Side-chain swaps in a nanobody designed against a DUF1801 domain protein

The target is a DUF1801 domain-containing protein from a Chloroflexota bacterium, and the binder is a 124-residue nanobody.

Target sequence: MRGVMTQMKGKTSQSKPRDVEAYIAAAPKAVQTLLNELRQVIKSAAPQAKEKISYGMPSYDHHGRVAYFAGYEGHVGLYGVAHVKTAHDDEVTQYLESQSTLRFPVGQRLPVALIRKLIEARVKENEAERP

Starting binder: QVQLQQSGGGLVQAGGSLRLSCAASGRTGSIIATGWFRQAPGKEREFVGGIFLPGGSTTYADSVRGRFTISRDDAKATVYLQMNSLKPEDTAVYYCATEDYYSSSSSSGDYSIWGQGTQVTVSS

Predicted complex (target, then binder):
């Protein structure tokens, strides 16, 4: 059930990625470097998180869900961290697409320090909420 | 917190159609995904289909692909399962379930909040 959901990307997909490497390899070429960079930031910020495929996209679990990301034709999306309390500064606002979604266009550098802060804060929230 | 209210089930003849509704209330802005599951008597619960709300991407189990369609009405915080060309083997209790950012638990991995279930019966 989990891990068999259809991959999401900038165009219709008929295959389900086995893992994050396969997901990124099938993503639009324009975003593959950005996706790899985002993956590495998340892995470094949450080294104990379990990496898997959920909802057809890369996802990370540590005492619950930490984050998801997905690649589209012109940007990457980061989900699950937009609401974290330490994320209410002005820097987050410039990347918000919606209440739940951060958007990072191709051709721009990822805000690595911000993303790391958001992931670390989410990990702490999960550990505190872990009953 | 989020609560889910289901509606729309019932009895229908084979070949017919039904639309199930899954209406969310409470902190609905935190919902990231909604899935549909079903459980026939004596069988394991199985995934039917789901929608990832950012972007609207949908997935379906092979047994329902081409016959079932998931859609949504964001103003009503409601997700629908349109079931067409129904077969007797589609008879089951159907559940909707959601995942949100605040959830730290999962009974099916990715989904933590479940609706009450809706019976669908397809007669031959």
């Amino acid at each position: 059930m989990r891990g068999v959901m259809t991959q999401m990307k900038g165009k219709t997909s008929q295959s389900k990625p086995r893992d994050v490497e396969a997901y990124i390899a099938a993503a639009p070429k324009a975003v593959q470097t950005l996706l790899n960079e985002l993956r590495q930031v998340i892995k470094s910020a949450a080294p104990q998180a379990k990496e898997k495929i959920s909802y057809g996209m890369p996802s990370y679990d540590h005492h619950g869900r930490v984050a998801y990301f997905a690649g589209y034709e012109g940007h990457v999306g980061l989900y699950g961290v937009a609401h974290v309390k330490t994320a209410h500064d002005d820097e987050v606002t410039q990347y918000l697409e919606s209440q739940s979604t951060l958007r990072f266009p191709v051709g721009q550098r990822l805000p690595v320090a911000l993303i790391r802060k958001l992931i670390e804060a989410r990990v702490k929230e999960n550990e505190a909420e872990r009953p | 917190q989020v609560q889910l209210q289901q509606s729309g089930g019932g009895l229908v003849q084979a070949g017919g159609s039904l639309r199930l509704s899954c209406a969310a209330s409470g902190r609905t802005g935190s919902i990231i995904a909604t899935g549909w599951f079903r459980q026939a008597p004596g069988k394991e619960r199985e995934f039917v289909g789901g929608i990832f709300l950012p972007g609207g991407s949908t997935t379906y189990a092979d047994s329902v692909r081409g016959r079932f369609t998931i859609s949504r009405d964001d103003a009503k915080a409601t997700v629908y399962l349109q079931m067409n060309s129904l077969k007797p083997e589609d008879t089951a209790v159907y559940y909707c379930a959601t995942e949100d950012y605040y959830s730290s638990s999962s009974s099916s991995g990715d989904y933590s909040i479940w609706g009450q279930g809706t019976q669908v019966t397809v007669s031959s």

The site combines strand residues, including Ser54, Met57, Tyr68 and Tyr79, with loops bearing Tyr55, Arg65, His83 and Ser100 and a helical stretch from Arg122 to Glu129. Numbering is sequential along each chain and follows no antibody scheme. All structures and binding outcomes here are computational estimates, and none has been measured. The starting binder is the first running best.

Trial 1. The binder takes serine in place of Thr59 in CDR2, and phenylalanine in place of both Asp110 and Tyr111 in CDR3. Thr59 touches target Met5 and Thr6, and the other two rest on target Tyr55. Asp110 also hydrogen-bonds to Ser54 and Tyr55 and forms a salt bridge with Arg65. The predicted effect on binding is unfavorable. No reliable pose emerges, and the three swaps cannot be judged separately.

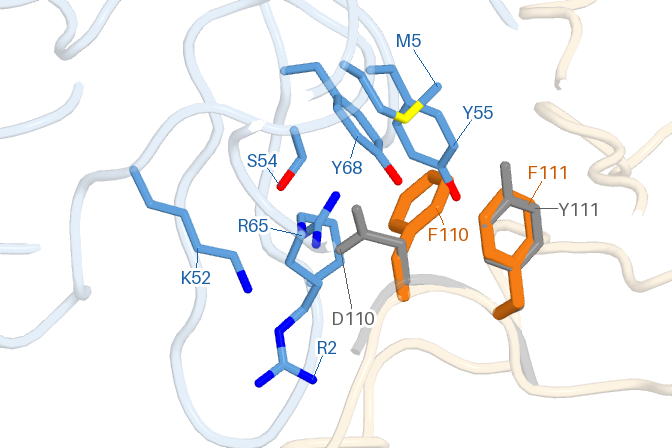
Phenylalanine in place of Asp110 and Tyr111, overlaid on the earlier pose near target Ser54, Tyr55 and Arg65, with old side chains gray, new ones orange and target residues blue. Dashes in these pictures mark polar contacts in a single prediction; the text goes by what most predictions agree on, which may be fewer bonds.

Trial 2. Methionine in place of Asp110 removes the carboxylate that pairs with target Arg65. The binder is predicted to be about equivalent, and the running best stands. In a shifted pose, methionine lies against Tyr55 and Arg65, suggesting that packing can substitute for the polar bonds.

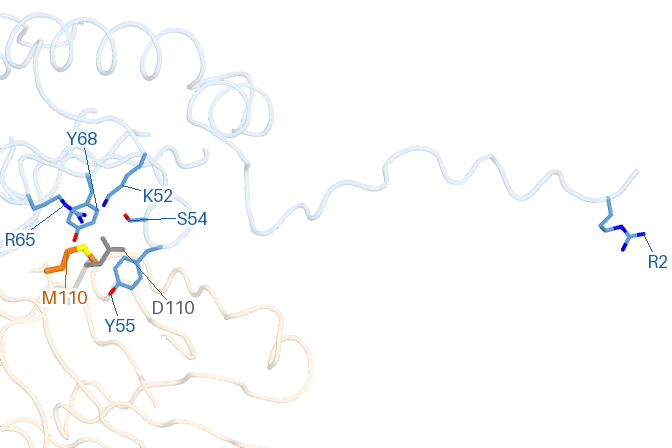
Methionine in place of Asp110, with target Ser54, Tyr55 and Arg65.

Trial 3. Phenylalanine in place of Pro54 changes a CDR2 residue that rests on target Tyr79. The model suggests weaker binding and finds no dependable pose. The larger ring may not fit, or the loop may need proline's rigidity.

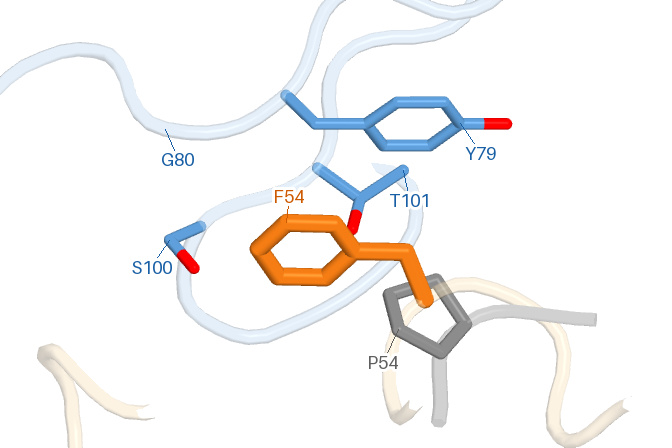
Phenylalanine in place of Pro54, with target Tyr79, Gly80 and Ser100.

Trial 4. Phenylalanine in place of Tyr111, this time alone, removes a hydroxyl from a ring lying against target Tyr55. The swap counts as a predicted loss, with no settled pose. The hydroxyl appears to matter, although the starting contacts do not show why.

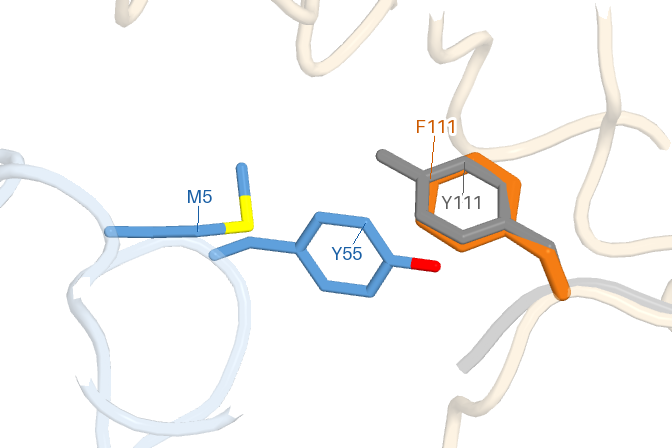
Phenylalanine in place of Tyr111, overlaid on the earlier pose near target Met5 and Tyr55.

Trial 5. Lysine in place of Asp110 reverses the charge facing target Ser54, Tyr55 and Arg65. The variant gains predicted affinity and becomes the running best. The pose shifts: lysine leans on Tyr55 and hydrogen-bonds to Tyr68, while binder Asp100 gains a backbone hydrogen bond with Arg65. Since methionine is merely neutral, lysine's polar tip may supply the advantage.

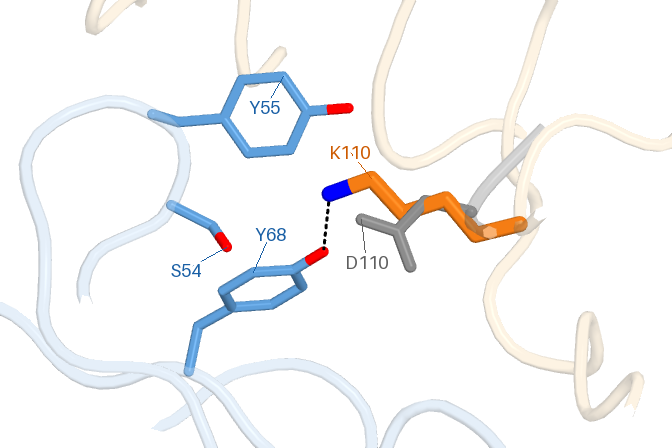
Lysine in place of Asp110, with the old binder overlaid on the new pose near target Ser54, Tyr55 and Tyr68.

Trial 6. Lysine in place of Tyr102 replaces a CDR3 ring that contacts target His83. The computed effect on binding is unfavorable. Lysine forms a salt bridge with target Glu129, but the pose moves and binder Glu99 leaves target Tyr68. An exposed ion pair probably cannot repay the lost ring packing.

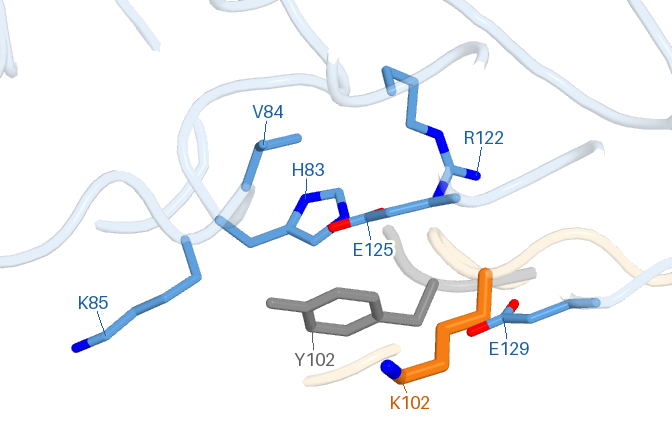
Lysine in place of Tyr102, with target His83, Arg122 and Glu129.

Trial 7. The binder takes proline in place of Ala33 in CDR1, tyrosine in place of Ser103 and glycine in place of Ser106. Ala33 touches target Tyr55, Ser103 has a backbone hydrogen bond with Arg122, and Ser106 grazes His63. The predicted binder is far inferior and has no credible pose. Proline and glycine may alter loop shape, but no single swap can be blamed.

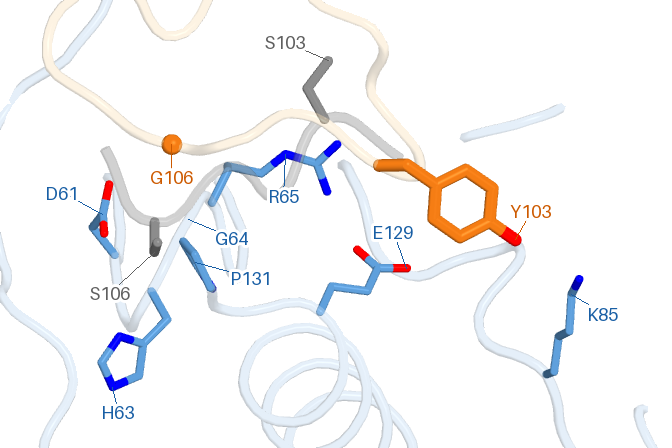
Tyrosine in place of Ser103 and glycine in place of Ser106, overlaid on the earlier pose near target His63, Arg65 and Glu129.

Trial 8. This trial combines aspartate in place of Lys110, phenylalanine in place of Tyr111 and leucine in place of Ser112. Lys110 contacts target Tyr55 and Tyr68, Tyr111 now hydrogen-bonds to Tyr55, and Ser112 has no lasting partner. Modelled binding is much worse, without a reliable pose. That agrees with trials 4 and 5, while leucine's share is unknown.

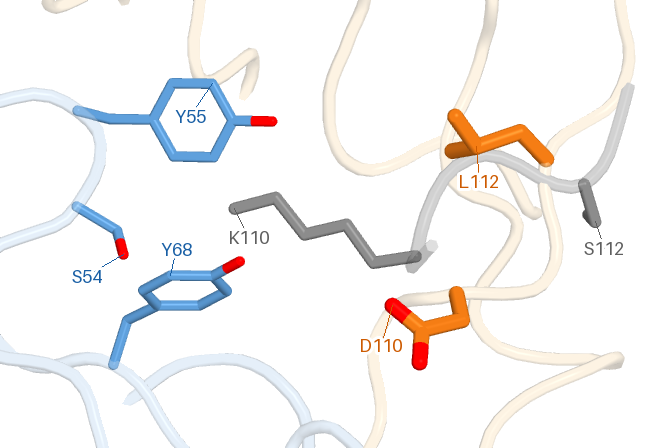
Aspartate in place of Lys110 and leucine in place of Ser112, overlaid on the earlier pose near target Ser54, Tyr55 and Tyr68.

Trial 9. Glutamate in place of Asp100 lengthens a CDR3 residue that has a backbone hydrogen bond with target Arg65. This is a large predicted loss, and the pose becomes uncertain. The contacts do not explain it, though aspartate may help shape the loop.

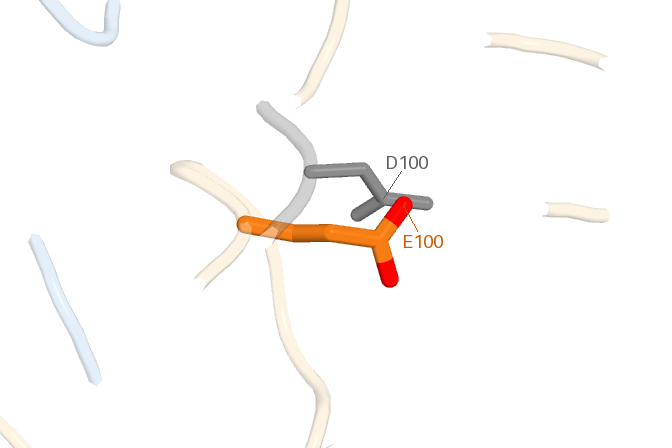
Glutamate in place of Asp100, with no target residue near enough to draw.

Trial 10. Methionine in place of Phe52 removes a CDR2 ring nestled among target Tyr55, Met57, Tyr68 and Tyr79. The variant loses much of its predicted affinity and finds no convincing pose. A flexible chain probably fills this aromatic pocket less well than a flat ring.

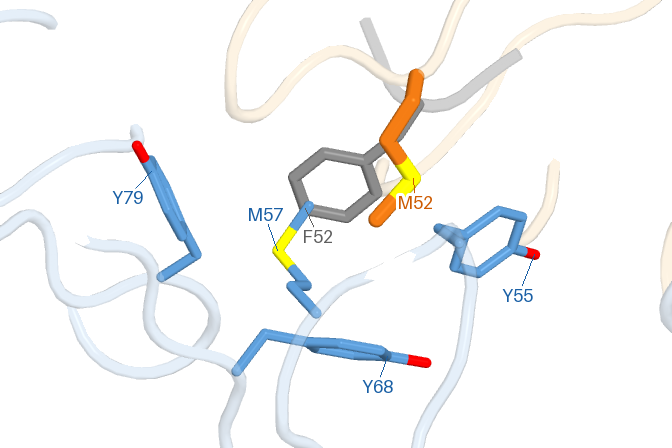
Methionine in place of Phe52, with target Tyr55, Met57, Tyr68 and Tyr79.

Trial 11. Isoleucine in place of Tyr101 changes a CDR3 residue that touches target His83 and Ser100 and has a backbone hydrogen bond with Arg65. The predicted effect is strongly favorable, giving a new running best. Isoleucine keeps those contacts, adds a backbone hydrogen bond with His83 and reaches Gln99. Binder Gly29, Ile32 and Ser104 also gain contacts, so the smaller, branched side chain may let the loops sit closer.

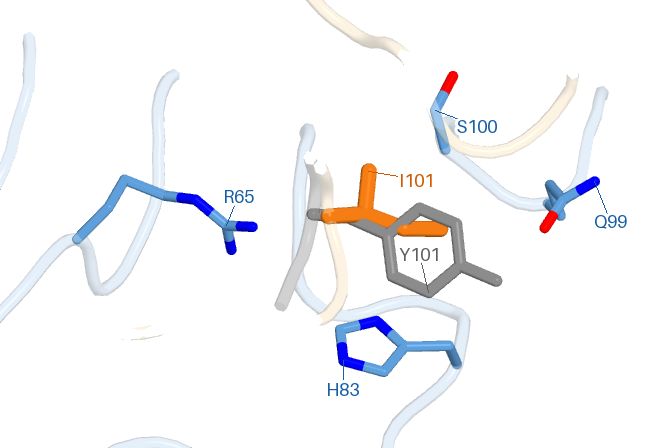
Isoleucine in place of Tyr101, with target Arg65, His83, Gln99 and Ser100.

Trial 12. The binder takes tyrosine in place of Asp100 and leucine in place of both Ser104 and Ser106. Asp100 has its backbone bond with target Arg65, Ser104 touches Asn126 and hydrogen-bonds to Glu129, and Ser106 has no regular contact. The binder is expected to be far inferior, and no trustworthy pose appears. Bulky groups may suit this polar stretch poorly, but their effects are not separable.

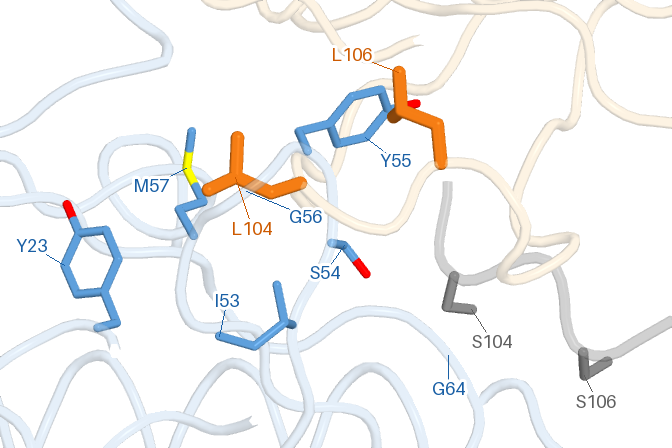
Leucine in place of Ser104 and Ser106, overlaid on the earlier pose, with target Ser54, Tyr55 and Met57.

Trial 13. Lysine in place of Thr59 lengthens a residue that now rests on target Tyr55. The model indicates much weaker binding. Lysine finds no stable partner, the pose shifts, and binder Gly29 and Ile32 lose contacts with target Gln99, Tyr79 and Ser100. New contacts elsewhere apparently fail to compensate.

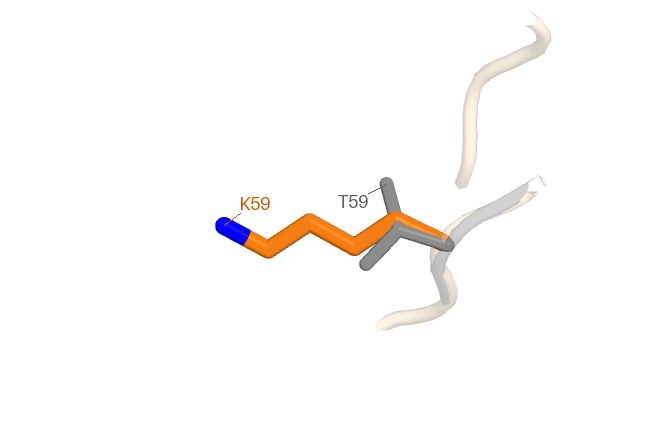
Lysine in place of Thr59, with the old binder overlaid on the new pose and no target residue near enough to draw.

Trial 14. Tyrosine in place of Phe52 adds a hydroxyl to the ring among target Tyr55, Met57, Tyr68 and Tyr79. The swap is a heavy predicted loss, leaving no dependable pose. Together with trial 10, this suggests a snug pocket that prefers a wholly nonpolar ring.

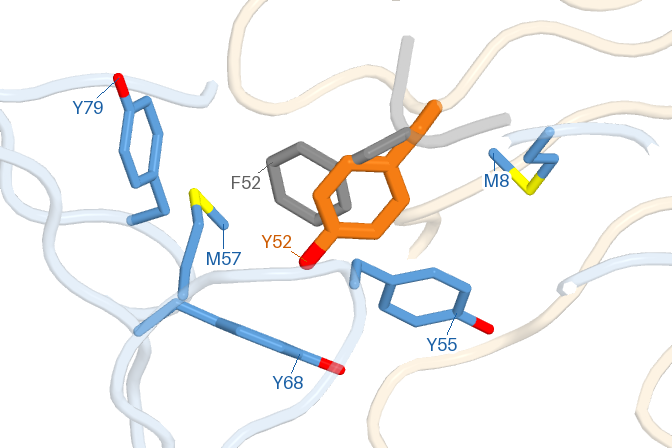
Tyrosine in place of Phe52, with target Tyr55, Met57, Tyr68 and Tyr79.

Trial 15. CDR2 takes isoleucine in place of Gly55, alanine in place of Ser57 and lysine in place of Thr59. Gly55 only brushes target Tyr72, Ser57 hydrogen-bonds to the backbone of target Tyr55, and Thr59 rests on that tyrosine. The variant gains predicted affinity and becomes the running best. Isoleucine lies against target Met57 and Tyr79, alanine and lysine both touch Tyr55, and lysine hydrogen-bonds to Ser54. Because Lys59 fares badly alone, one or both companion swaps probably change its setting, though neither is tested separately.

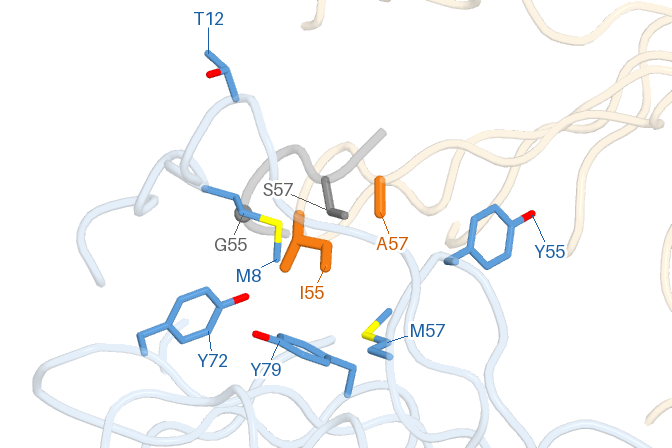
Isoleucine in place of Gly55 and alanine in place of Ser57, with target Tyr55, Met57, Tyr72 and Tyr79.

Trial 16. Threonine in place of Ala57 enlarges a residue seated against target Tyr55. The predicted effect is strongly unfavorable. Threonine only skims target Tyr55 and Met57, and binder Tyr102 loses its hydrogen bond to target Gln99. A branched side chain may be too wide where alanine and serine fit.

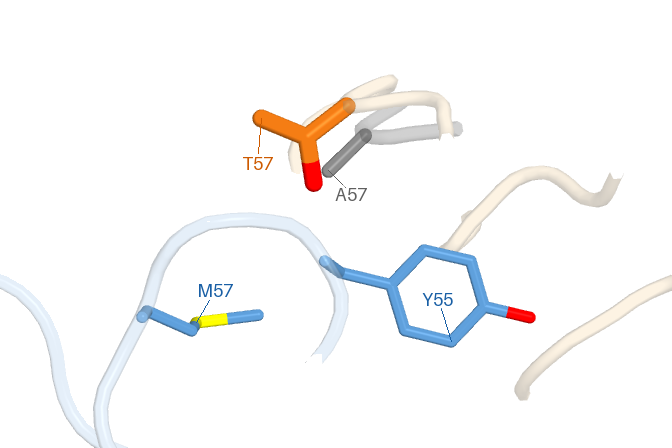
Threonine in place of Ala57, with target Tyr55 and Met57.

The best design overall comes from trial 15 and carries Ile55, Ala57, Lys59, Ile101 and Lys110. It has a confidently modelled interface and is predicted to bind far better than the start.

Final binder: QVQLQQSGGGLVQAGGSLRLSCAASGRTGSIIATGWFRQAPGKEREFVGGIFLPIGATKYADSVRGRFTISRDDAKATVYLQMNSLKPEDTAVYYCATEDIYSSSSSSGKYSIWGQGTQVTVSS

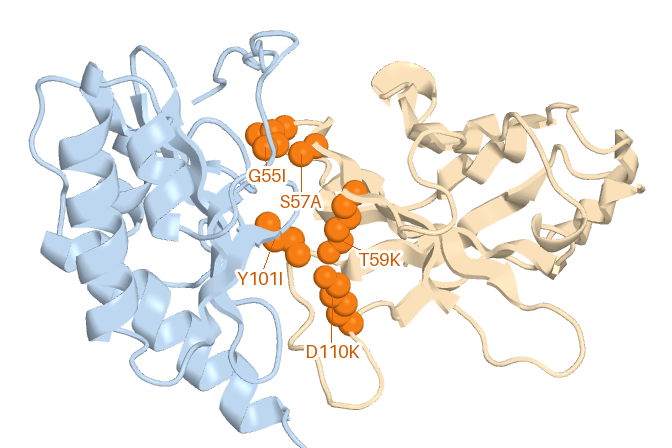
The final complex, with the target pale blue, the binder pale orange and side chains that differ from the start as orange spheres.

Against the target's Tyr55, Met57, Tyr68 and Tyr79, the predictions favor close nonpolar packing from CDR2: phenylalanine at binder position 52, proline at 54, and the combination of Ile55, a small Ala57 and Lys59. Around target Arg65 and His83, they favor a compact, branched Ile101 with its backbone hydrogen bonds and an aromatic Tyr102, supported by Glu99 pairing with Arg65 and by Ser103 and Ser104 along the helix. They also favor Asp100, Lys110 and Tyr111, although these are not among the final pose's main contacts. The predictions argue against making even conservative swaps at 52, 100 and 111, adding bulk at 54 or 57, trading the ring at 102 for a salt bridge, and introducing Lys59 without its companion swaps.